# Recognizing the strands of an archaeal DUF2283 protein

The site on this archaeal DUF2283 domain-containing protein poses a mixed chemical problem. Its strands and loops place acidic side chains beside tyrosines and aliphatic groups, so an antibody Fv must cover nonpolar surface while finding partners for charges and backbone groups. All structures and outcomes here come from computation, not experiment.

Target sequence: MKIEYDSDVDAAYIYLDESPQARAEKTIELNENIIVDFDKNGKLIGIEILSASKVLRDKSTLSTKAISA

Starting Fv: VH: EVQLVESGGGVVQPGRSLRLSCAASGFTISSYAMHWVRQAPGKGLEWVAVIRGVRGDKYYADSVKGRFTISRDNSKSTLYLQMNNLRAEDTAVYYCARAERSKGEPGSIVNVYLDYWGQGTLVTVSS VL: QSVLTQPPSVSAAPGQKVTISCSGSSSNYDLPAVSWYQQLPGTAPKLLIYDNNKRPSGIPDRFSGSKSGTSATLGITGLQTGDEADYYCGTSYDTGYDLVFGGGTKLTVL

Computed backbone of the complex, before any changes:
Amino acid sequence: MKIEYDSDVDAAYIYLDESPQARAEKTIELNENIIVDFDKNGKLIGIEILSASKVLRDKSTLSTKAISA
Amino acid sequence: EVQLVESGGGVVQPGRSLRLSCAASGFTISSYAMHWVRQAPGKGLEWVAVIRGVRGDKYYADSVKGRFTISRDNSKSTLYLQMNNLRAEDTAVYYCARAERSKGEPGSIVNVYLDYWGQGTLVTVSS
Amino acid sequence: QSVLTQPPSVSAAPGQKVTISCSGSSSNYDLPAVSWYQQLPGTAPKLLIYDNNKRPSGIPDRFSGSKSGTSATLGITGLQTGDEADYYCGTSYDTGYDLVFGGGTKLTVL
Repeated sequence: MKIEYDSDVDAAYIYLDESPQARAEKTIELNENIIVDFDKNGKLIGIEILSASKVLRDKSTLSTKAISA
Repeated sequence: EVQLVESGGGVVQPGRSLRLSCAASGFTISSYAMHWVRQAPGKGLEWVAVIRGVRGDKYYADSVKGRFTISRDNSKSTLYLQMNNLRAEDTAVYYCARAERSKGEPGSIVNVYLDYWGQGTLVTVSS
Repeated sequence: QSVLTQPPSVSAAPGQKVTISCSGSSSNYDLPAVSWYQQLPGTAPKLLIYDNNKRPSGIPDRFSGSKSGTSATLGITGLQTGDEADYYCGTSYDTGYDLVFGGGTKLTVL
């Protein structure tokens, strides 16, 4: 499980499938800050957390990485 | 003030390439899903591509998949559309647009709307 | 065929009311949240309605929207000649980012 944090926009992504080929085919909103991605087979591949500094209890141990296109 | 300004359109022959740019100001582009939408002369709107999220996931309409590539440069606040192997049916005004998330019920599928649009750039593919 | 079907044109006199429909092509799914866009002649589209029935700041309340099941409706009351435009409905499915638009409706104010 890998967690990436973009400090410029205060958003984190929790990778449950770390494959570069993992693609979201269905995306569900749990609430305004938590978005969940599933692949074409219904497998959970990741979770996006908006306003991550306010939503996560403790992010000090999380890895931080700039988002690339 | 949110602004989106497209550039890079022009007249090209079939099979050639063009790269469109969209300069964004008044917001951080990586905070939003960013879209390209095109409109052929006298026709309706056709969604083309999106880049979204922290991951920078990219999705394309079937009509352009494999030929077009969306990308962004967050440090330059710029969205791009690389259009390869252009065809006559790609002739259109190309708009960039910013998406906002619809306010949905918990557990619902994410849904968006395009709250700001650029003025468009014309691409003409003609021999 | 488009996934969203709109009438190609509607018309009414100044001061009157018009509605524009937007129907899902056919599915087991209700329409997701619908947005409406106004495109005045020679200009870029502009957001008119979002989340089925909400107006952005600056859109007058004579523009309204509703959604029921597989169809959505844009309502315009007190028609003005400046309302002559093309109107598009839009929604997204699956990942929430794969947008589809209706074919557009040309409104003529007679």

H: and L: mark the antibody's heavy and light chains, and unprefixed residues belong to the target. Numbering is sequential along each chain.

## 1. H:R55K

This CDR-H2 mutation ranks about level with the starting design, which remains the running best. H:Arg55 lies against Tyr13 and Tyr15 and hydrogen-bonds to Tyr13 and the Ala22 backbone. Lysine keeps the ring contacts but loses the bonds, suggesting that a long, positive side chain suffices in this setting.

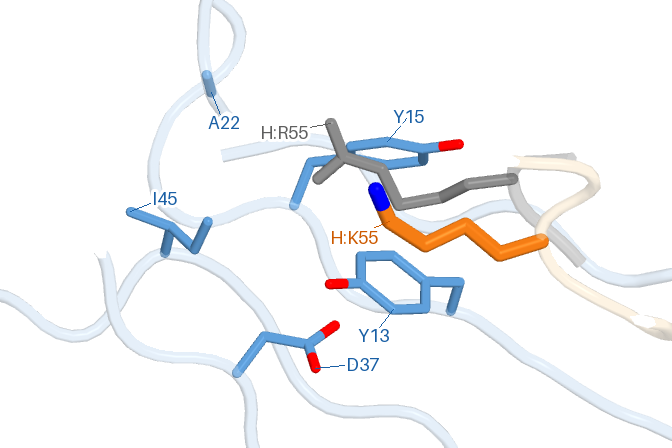
H:R55K near Tyr13, Tyr15 and Ala22, with the old side chain gray, the new one orange and target residues blue. These views use one predicted model apiece and draw its polar contacts as dashes; only those that persist from model to model count as bonds in the text.

## 2. H:S108I and H:V110T

With these CDR-H3 mutations, the candidate scores below the running best. Originally, H:Ser108 and H:Val110 pair backbone to backbone with Glu29 and Thr27, respectively. The candidate cannot be placed reliably on the target, so which mutation does the harm is unclear.

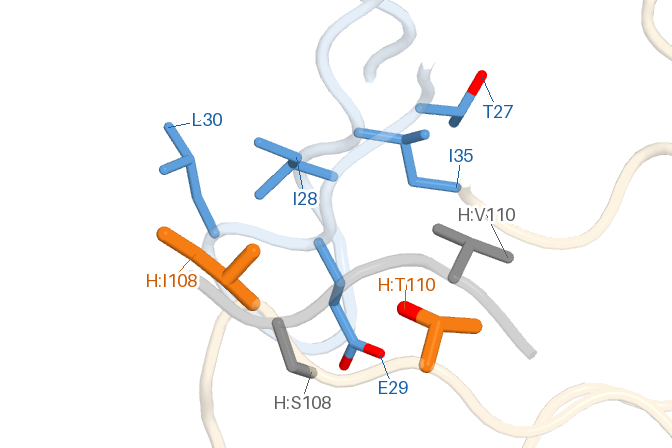
H:S108I and H:V110T overlaid on the earlier pose, beside Thr27, Ile28 and Glu29.

## 3. H:V54M and H:S108T

The modelled interface improves greatly, and this candidate becomes the running best. In CDR-H2, H:Val54 touches Ala11 and Tyr13. Methionine also reaches Glu4 and Ala12, and the backbone hydrogen bond moves from Glu48 to Tyr15. H:Thr108 preserves the pairing with Glu29, while H:Asp57 leaves the like-charged Asp37 and bonds to the Ala24 backbone. Methionine's flexible reach is a plausible cause, but neither mutation is tested alone.

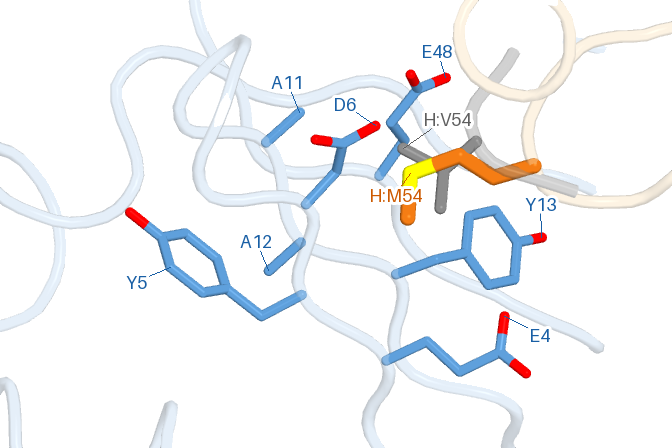
H:V54M among Glu4, Ala11, Ala12 and Tyr13.

## 4. H:I109E and L:T95Y

This pair ranks lower and is set aside. In CDR-H3, position 109 exchanges isoleucine's contact with Lys26 for a glutamate contact with Ile28. In CDR-L3, tyrosine keeps threonine's contact with Glu25 and adds Lys26. An unpaired carboxylate near nonpolar surface could be costly, though the contacts do not establish that.

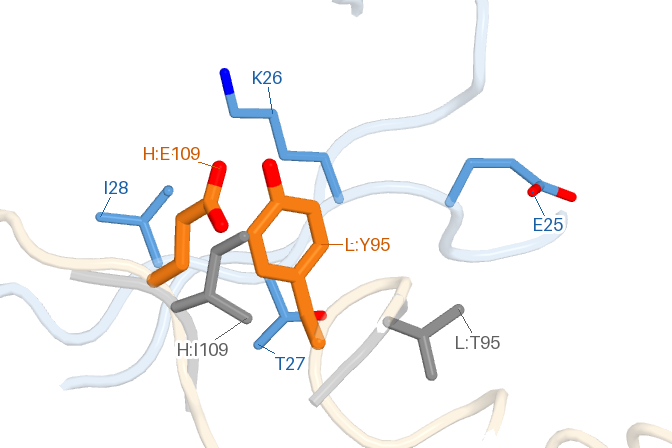
L:T95Y and H:I109E along Glu25, Lys26 and Ile28.

## 5. H:S30P and H:I109E

The prediction is essentially unchanged, and the running best stands. In CDR-H1, H:Ser30 has no persistent contact, and proline only grazes Asp6. H:Glu109 now touches Lys26 and Ile28 and forms a salt bridge with the lysine. An exposed ion pair may barely repay the water it displaces.

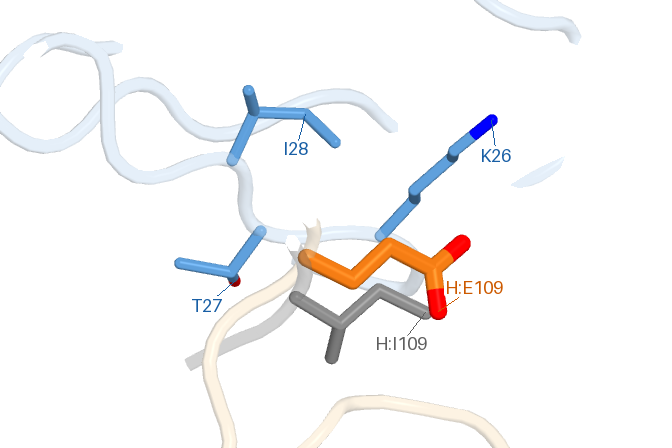
H:I109E beside Lys26 and Ile28.

## 6. H:R55K and H:D57A

Together these CDR-H2 mutations score far below the running best. They remove the arginine that bonds to Tyr13 and Ala22 and the aspartate that bonds to the Ala24 backbone, and no dependable binding geometry emerges. Lysine alone was tolerated earlier, which casts suspicion on losing H:Asp57, although the background has since changed.

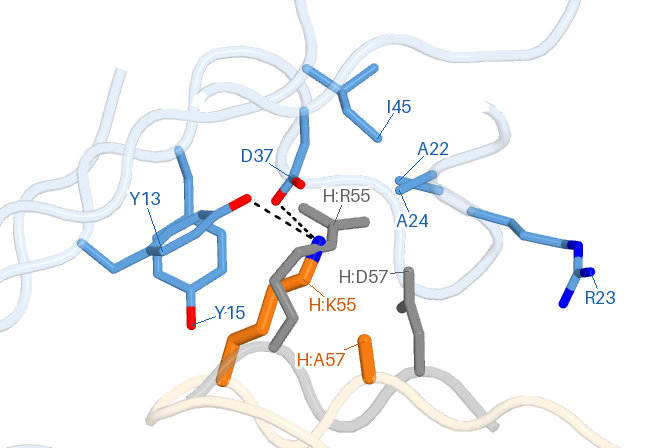
H:R55K and H:D57A near Tyr13, Ala22 and Ala24.

## 7. H:G56P and L:T95Y

This candidate comes out ahead in the prediction, and both mutations are carried forward. Where L:Thr95 meets only Glu25, tyrosine lies along Ala24 through Thr27 and hydrogen-bonds to Thr27. H:Pro56 merely brushes Tyr15, but may stiffen CDR-H2 in place of a glycine with no lasting contact. The same tyrosine accompanied a loss in candidate 4, so its value may depend on its partners.

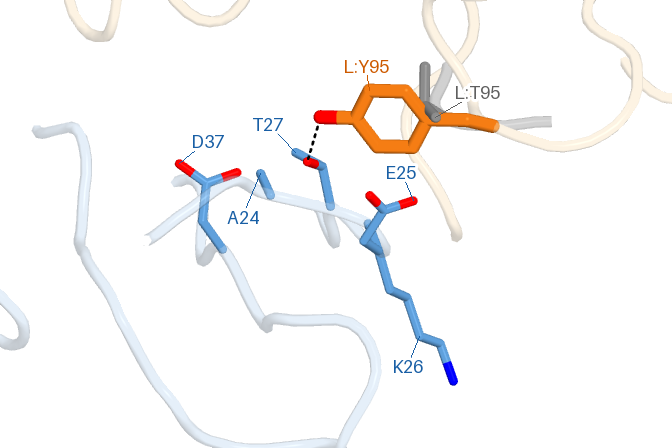
L:T95Y along Ala24, Glu25, Lys26 and Thr27.

## 8. H:S30P, H:S31A and H:I109E

The triple mutant ranks higher and takes over as the running best. H:Pro30 trades the hydrogen bond that serine now makes to Asp6 for contact with Val9, which H:Ala31 touches as its predecessor did. H:Glu109 adds Ile28 to its Lys26 contact, without a salt bridge, and H:Arg52 gains an ion pair with Glu48. A less polar CDR-H1 may suit Val9. However, candidate 5 differs in background as well as in lacking H:S31A, so alanine cannot take sole credit.

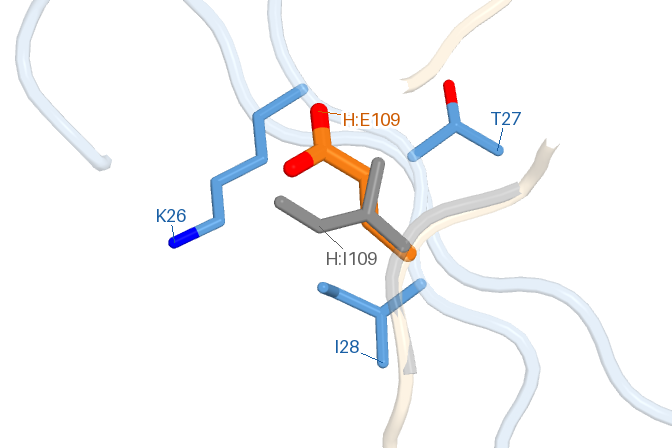
H:I109E next to Lys26 and Ile28.

## 9. H:M54F, H:R101K and H:E109I

Here the modelled interface deteriorates sharply. Phenylalanine gains Glu4 and Tyr13 but loses methionine's contact with Asp6, and H:Ile109 gives up Ile28. In CDR-H3, H:Lys101 retains arginine's contact with Ile35 and pairs with Glu48, while H:Arg52 loses that partner. H:Arg55 also releases Ala22. The new contacts apparently fail to offset this rearrangement.

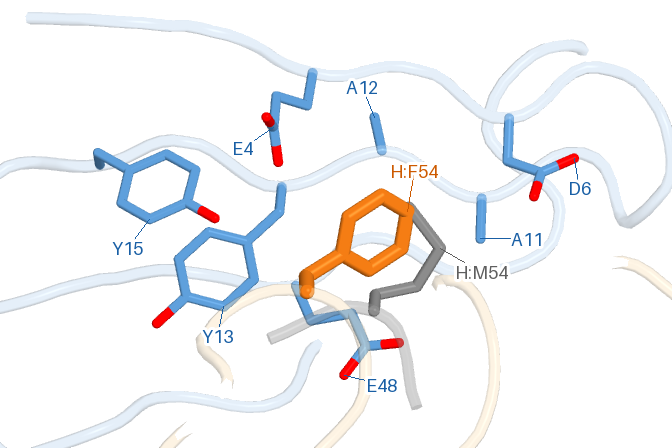
H:M54F among Glu4, Asp6, Tyr13 and Glu48.

## 10. H:P56W and H:D57G

These mutations fall far behind the running best. A bulky indole replaces the proline near Tyr15, and glycine removes the carboxylate that bonds to Ala24. The complex is too uncertain to interpret, but this is another steep loss involving H:Asp57.

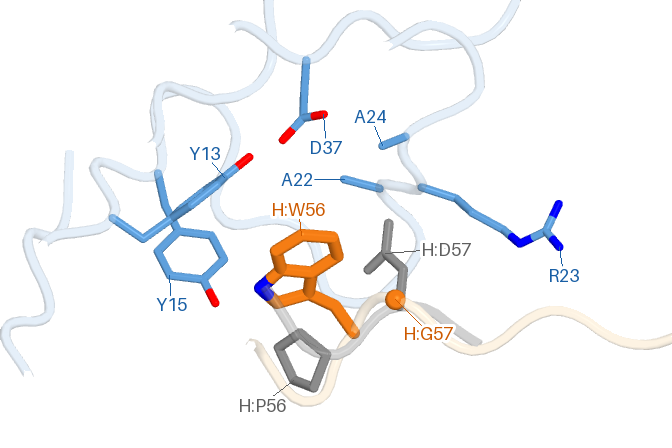
H:P56W and H:D57G superimposed on the earlier pose, near Tyr15 and Ala24.

## 11. H:R101I and L:Y97G

The candidate is predicted to bind much more weakly. Isoleucine scarcely reaches Ile35, against which H:Arg101 rests, and glycine abandons the CDR-L3 tyrosine's contact with Thr27. Lost surface at either position could be responsible, as could lost positive charge near an acidic patch.

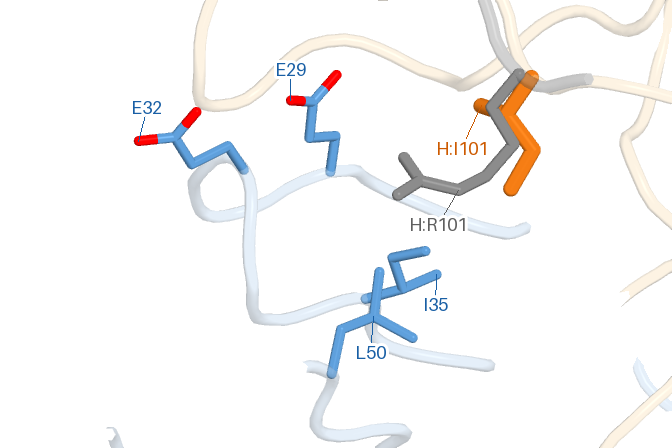
H:R101I near Glu29, Glu32 and Ile35.

## 12. L:Y97F

On its own, this mutation scores below the running best. Phenylalanine spreads across Ala24 through Thr27, whereas tyrosine touches only Thr27. The broader contact does not explain the loss, but the result suggests that the hydroxyl matters.

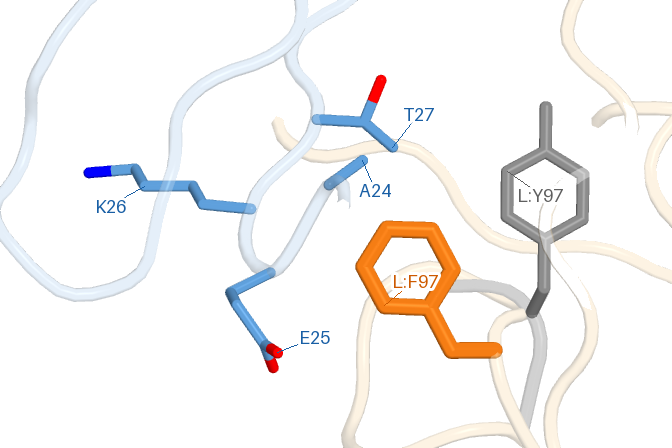
L:Y97F beside Ala24, Glu25, Lys26 and Thr27.

## 13. H:M54F

Tested alone, phenylalanine ranks far lower than methionine. It gains Glu4, Tyr13 and a backbone bond to Tyr15, but loses Ala12. As in candidate 9, the salt bridge between H:Arg52 and Glu48 disappears, and here L:Tyr97 also leaves Thr27. A rigid ring seems to disturb a site that accommodates an aliphatic chain.

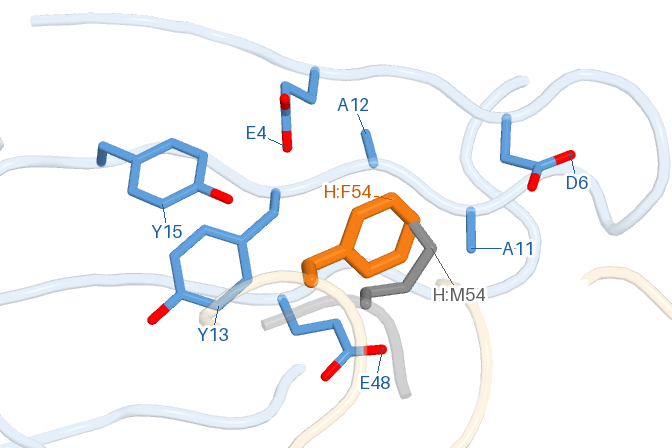
H:M54F against Glu4, Ala11, Tyr13 and Glu48.

## 14. H:R55I and H:G104K

This pair comes out far behind in the prediction. Isoleucine cannot reproduce arginine's hydrogen bonds to Tyr13 and Ala22, and unlike lysine it lacks both length and charge. The CDR-H3 glycine, previously just skimming Glu29, may also be needed for loop shape. No credible pose is found to separate these possibilities.

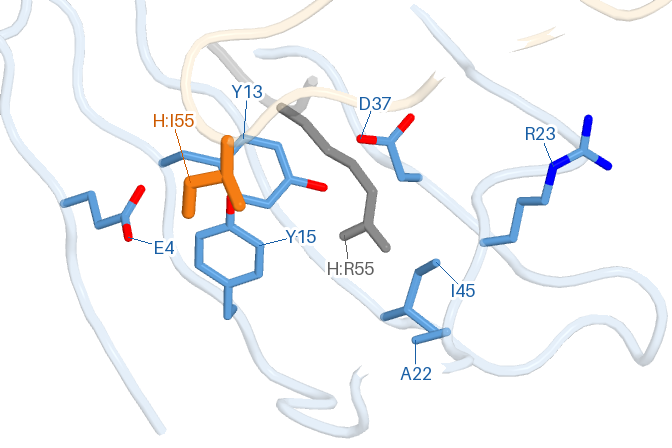
H:R55I laid over the earlier pose, near Tyr13, Ala22 and Ile45.

## 15. H:P106F and H:T108Y

A large drop in rank follows these CDR-H3 mutations. Phenylalanine loses proline's light contact with Glu29 and Leu30. H:Tyr108 keeps its backbone pairing and adds contacts along Ile28 through Leu30, but H:Gly107 loses its backbone bond to Glu29. The bulkier loop probably fits the strand less well.

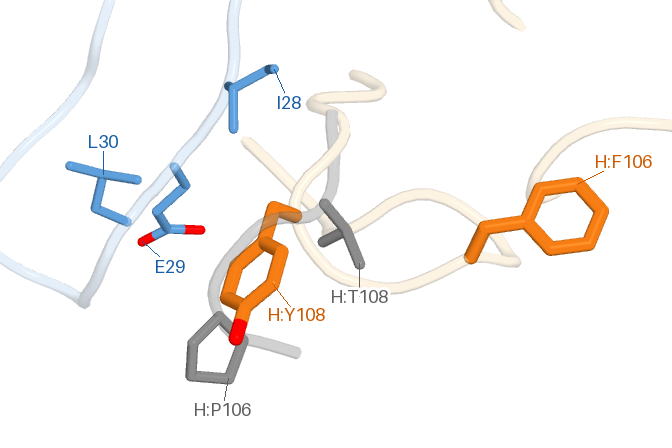
H:T108Y and H:P106F near Ile28, Glu29 and Leu30.

## 16. H:N111Q

This CDR-H3 mutation scores above the running best and is kept. Neither asparagine nor glutamine makes sustained contact with the target, and H:Glu109 loses Ile28. The contacts leave the gain unexplained, though an effect on loop shape is possible.

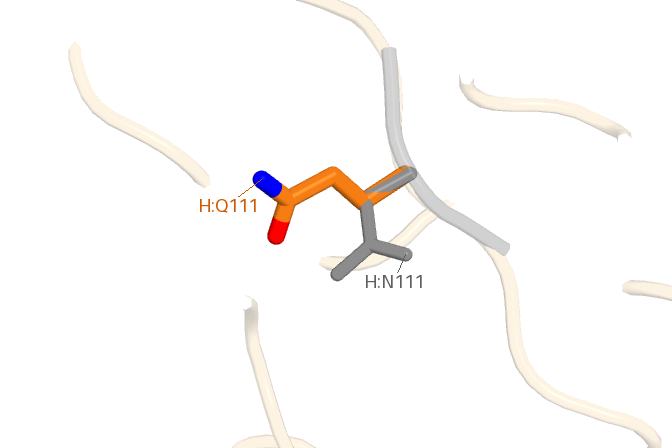
H:N111Q, with no target residue close enough to be drawn.

## What the target asks of a binder

Candidate 16 is the best design overall and is predicted to bind far more tightly than the start, with a confidently modelled interface. It carries H:S30P, H:S31A, H:V54M, H:G56P, H:S108T, H:I109E, H:N111Q and L:T95Y.

Final Fv: VH: EVQLVESGGGVVQPGRSLRLSCAASGFTIPAYAMHWVRQAPGKGLEWVAVIRGMRPDKYYADSVKGRFTISRDNSKSTLYLQMNNLRAEDTAVYYCARAERSKGEPGTEVQVYLDYWGQGTLVTVSS VL: QSVLTQPPSVSAAPGQKVTISCSGSSSNYDLPAVSWYQQLPGTAPKLLIYDNNKRPSGIPDRFSGSKSGTSATLGITGLQTGDEADYYCGTSYDYGYDLVFGGGTKLTVL

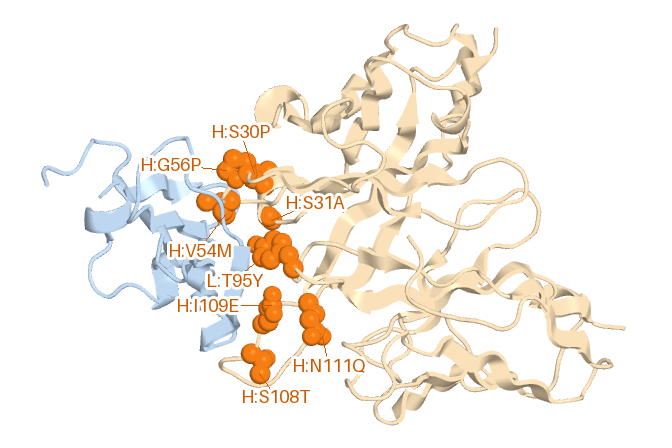
The final complex, with the target pale blue, the binder pale orange and side chains changed from the start as orange spheres.

The predictions favor a CDR-H2 that combines flexible packing with polar anchors: H:Met54 over Ala11 and Ala12, a long, positive side chain at H:55 beside Tyr13, H:Asp57 at the Ala24 backbone, and H:Arg52 between Asp37 and Glu48. In CDR-H3, they favor backbone pairing with Thr27 and Glu29 through H:Gly107, H:Thr108 and H:Val110, with H:Arg101 against Ile35 and glutamine at H:111. Small nonpolar residues at H:30 and H:31 cover Val9, and tyrosines at L:95 and L:97 meet the strand around Thr27.

The clearest things to avoid are phenylalanine at H:54 and loss of the L:Tyr97 hydroxyl, each tested alone. Removing H:Asp57, replacing H:Arg101 or crowding CDR-H3 with aromatics also looks unfavorable, though only combined mutations test these. On this surface, extra contact does not by itself bring a better prediction.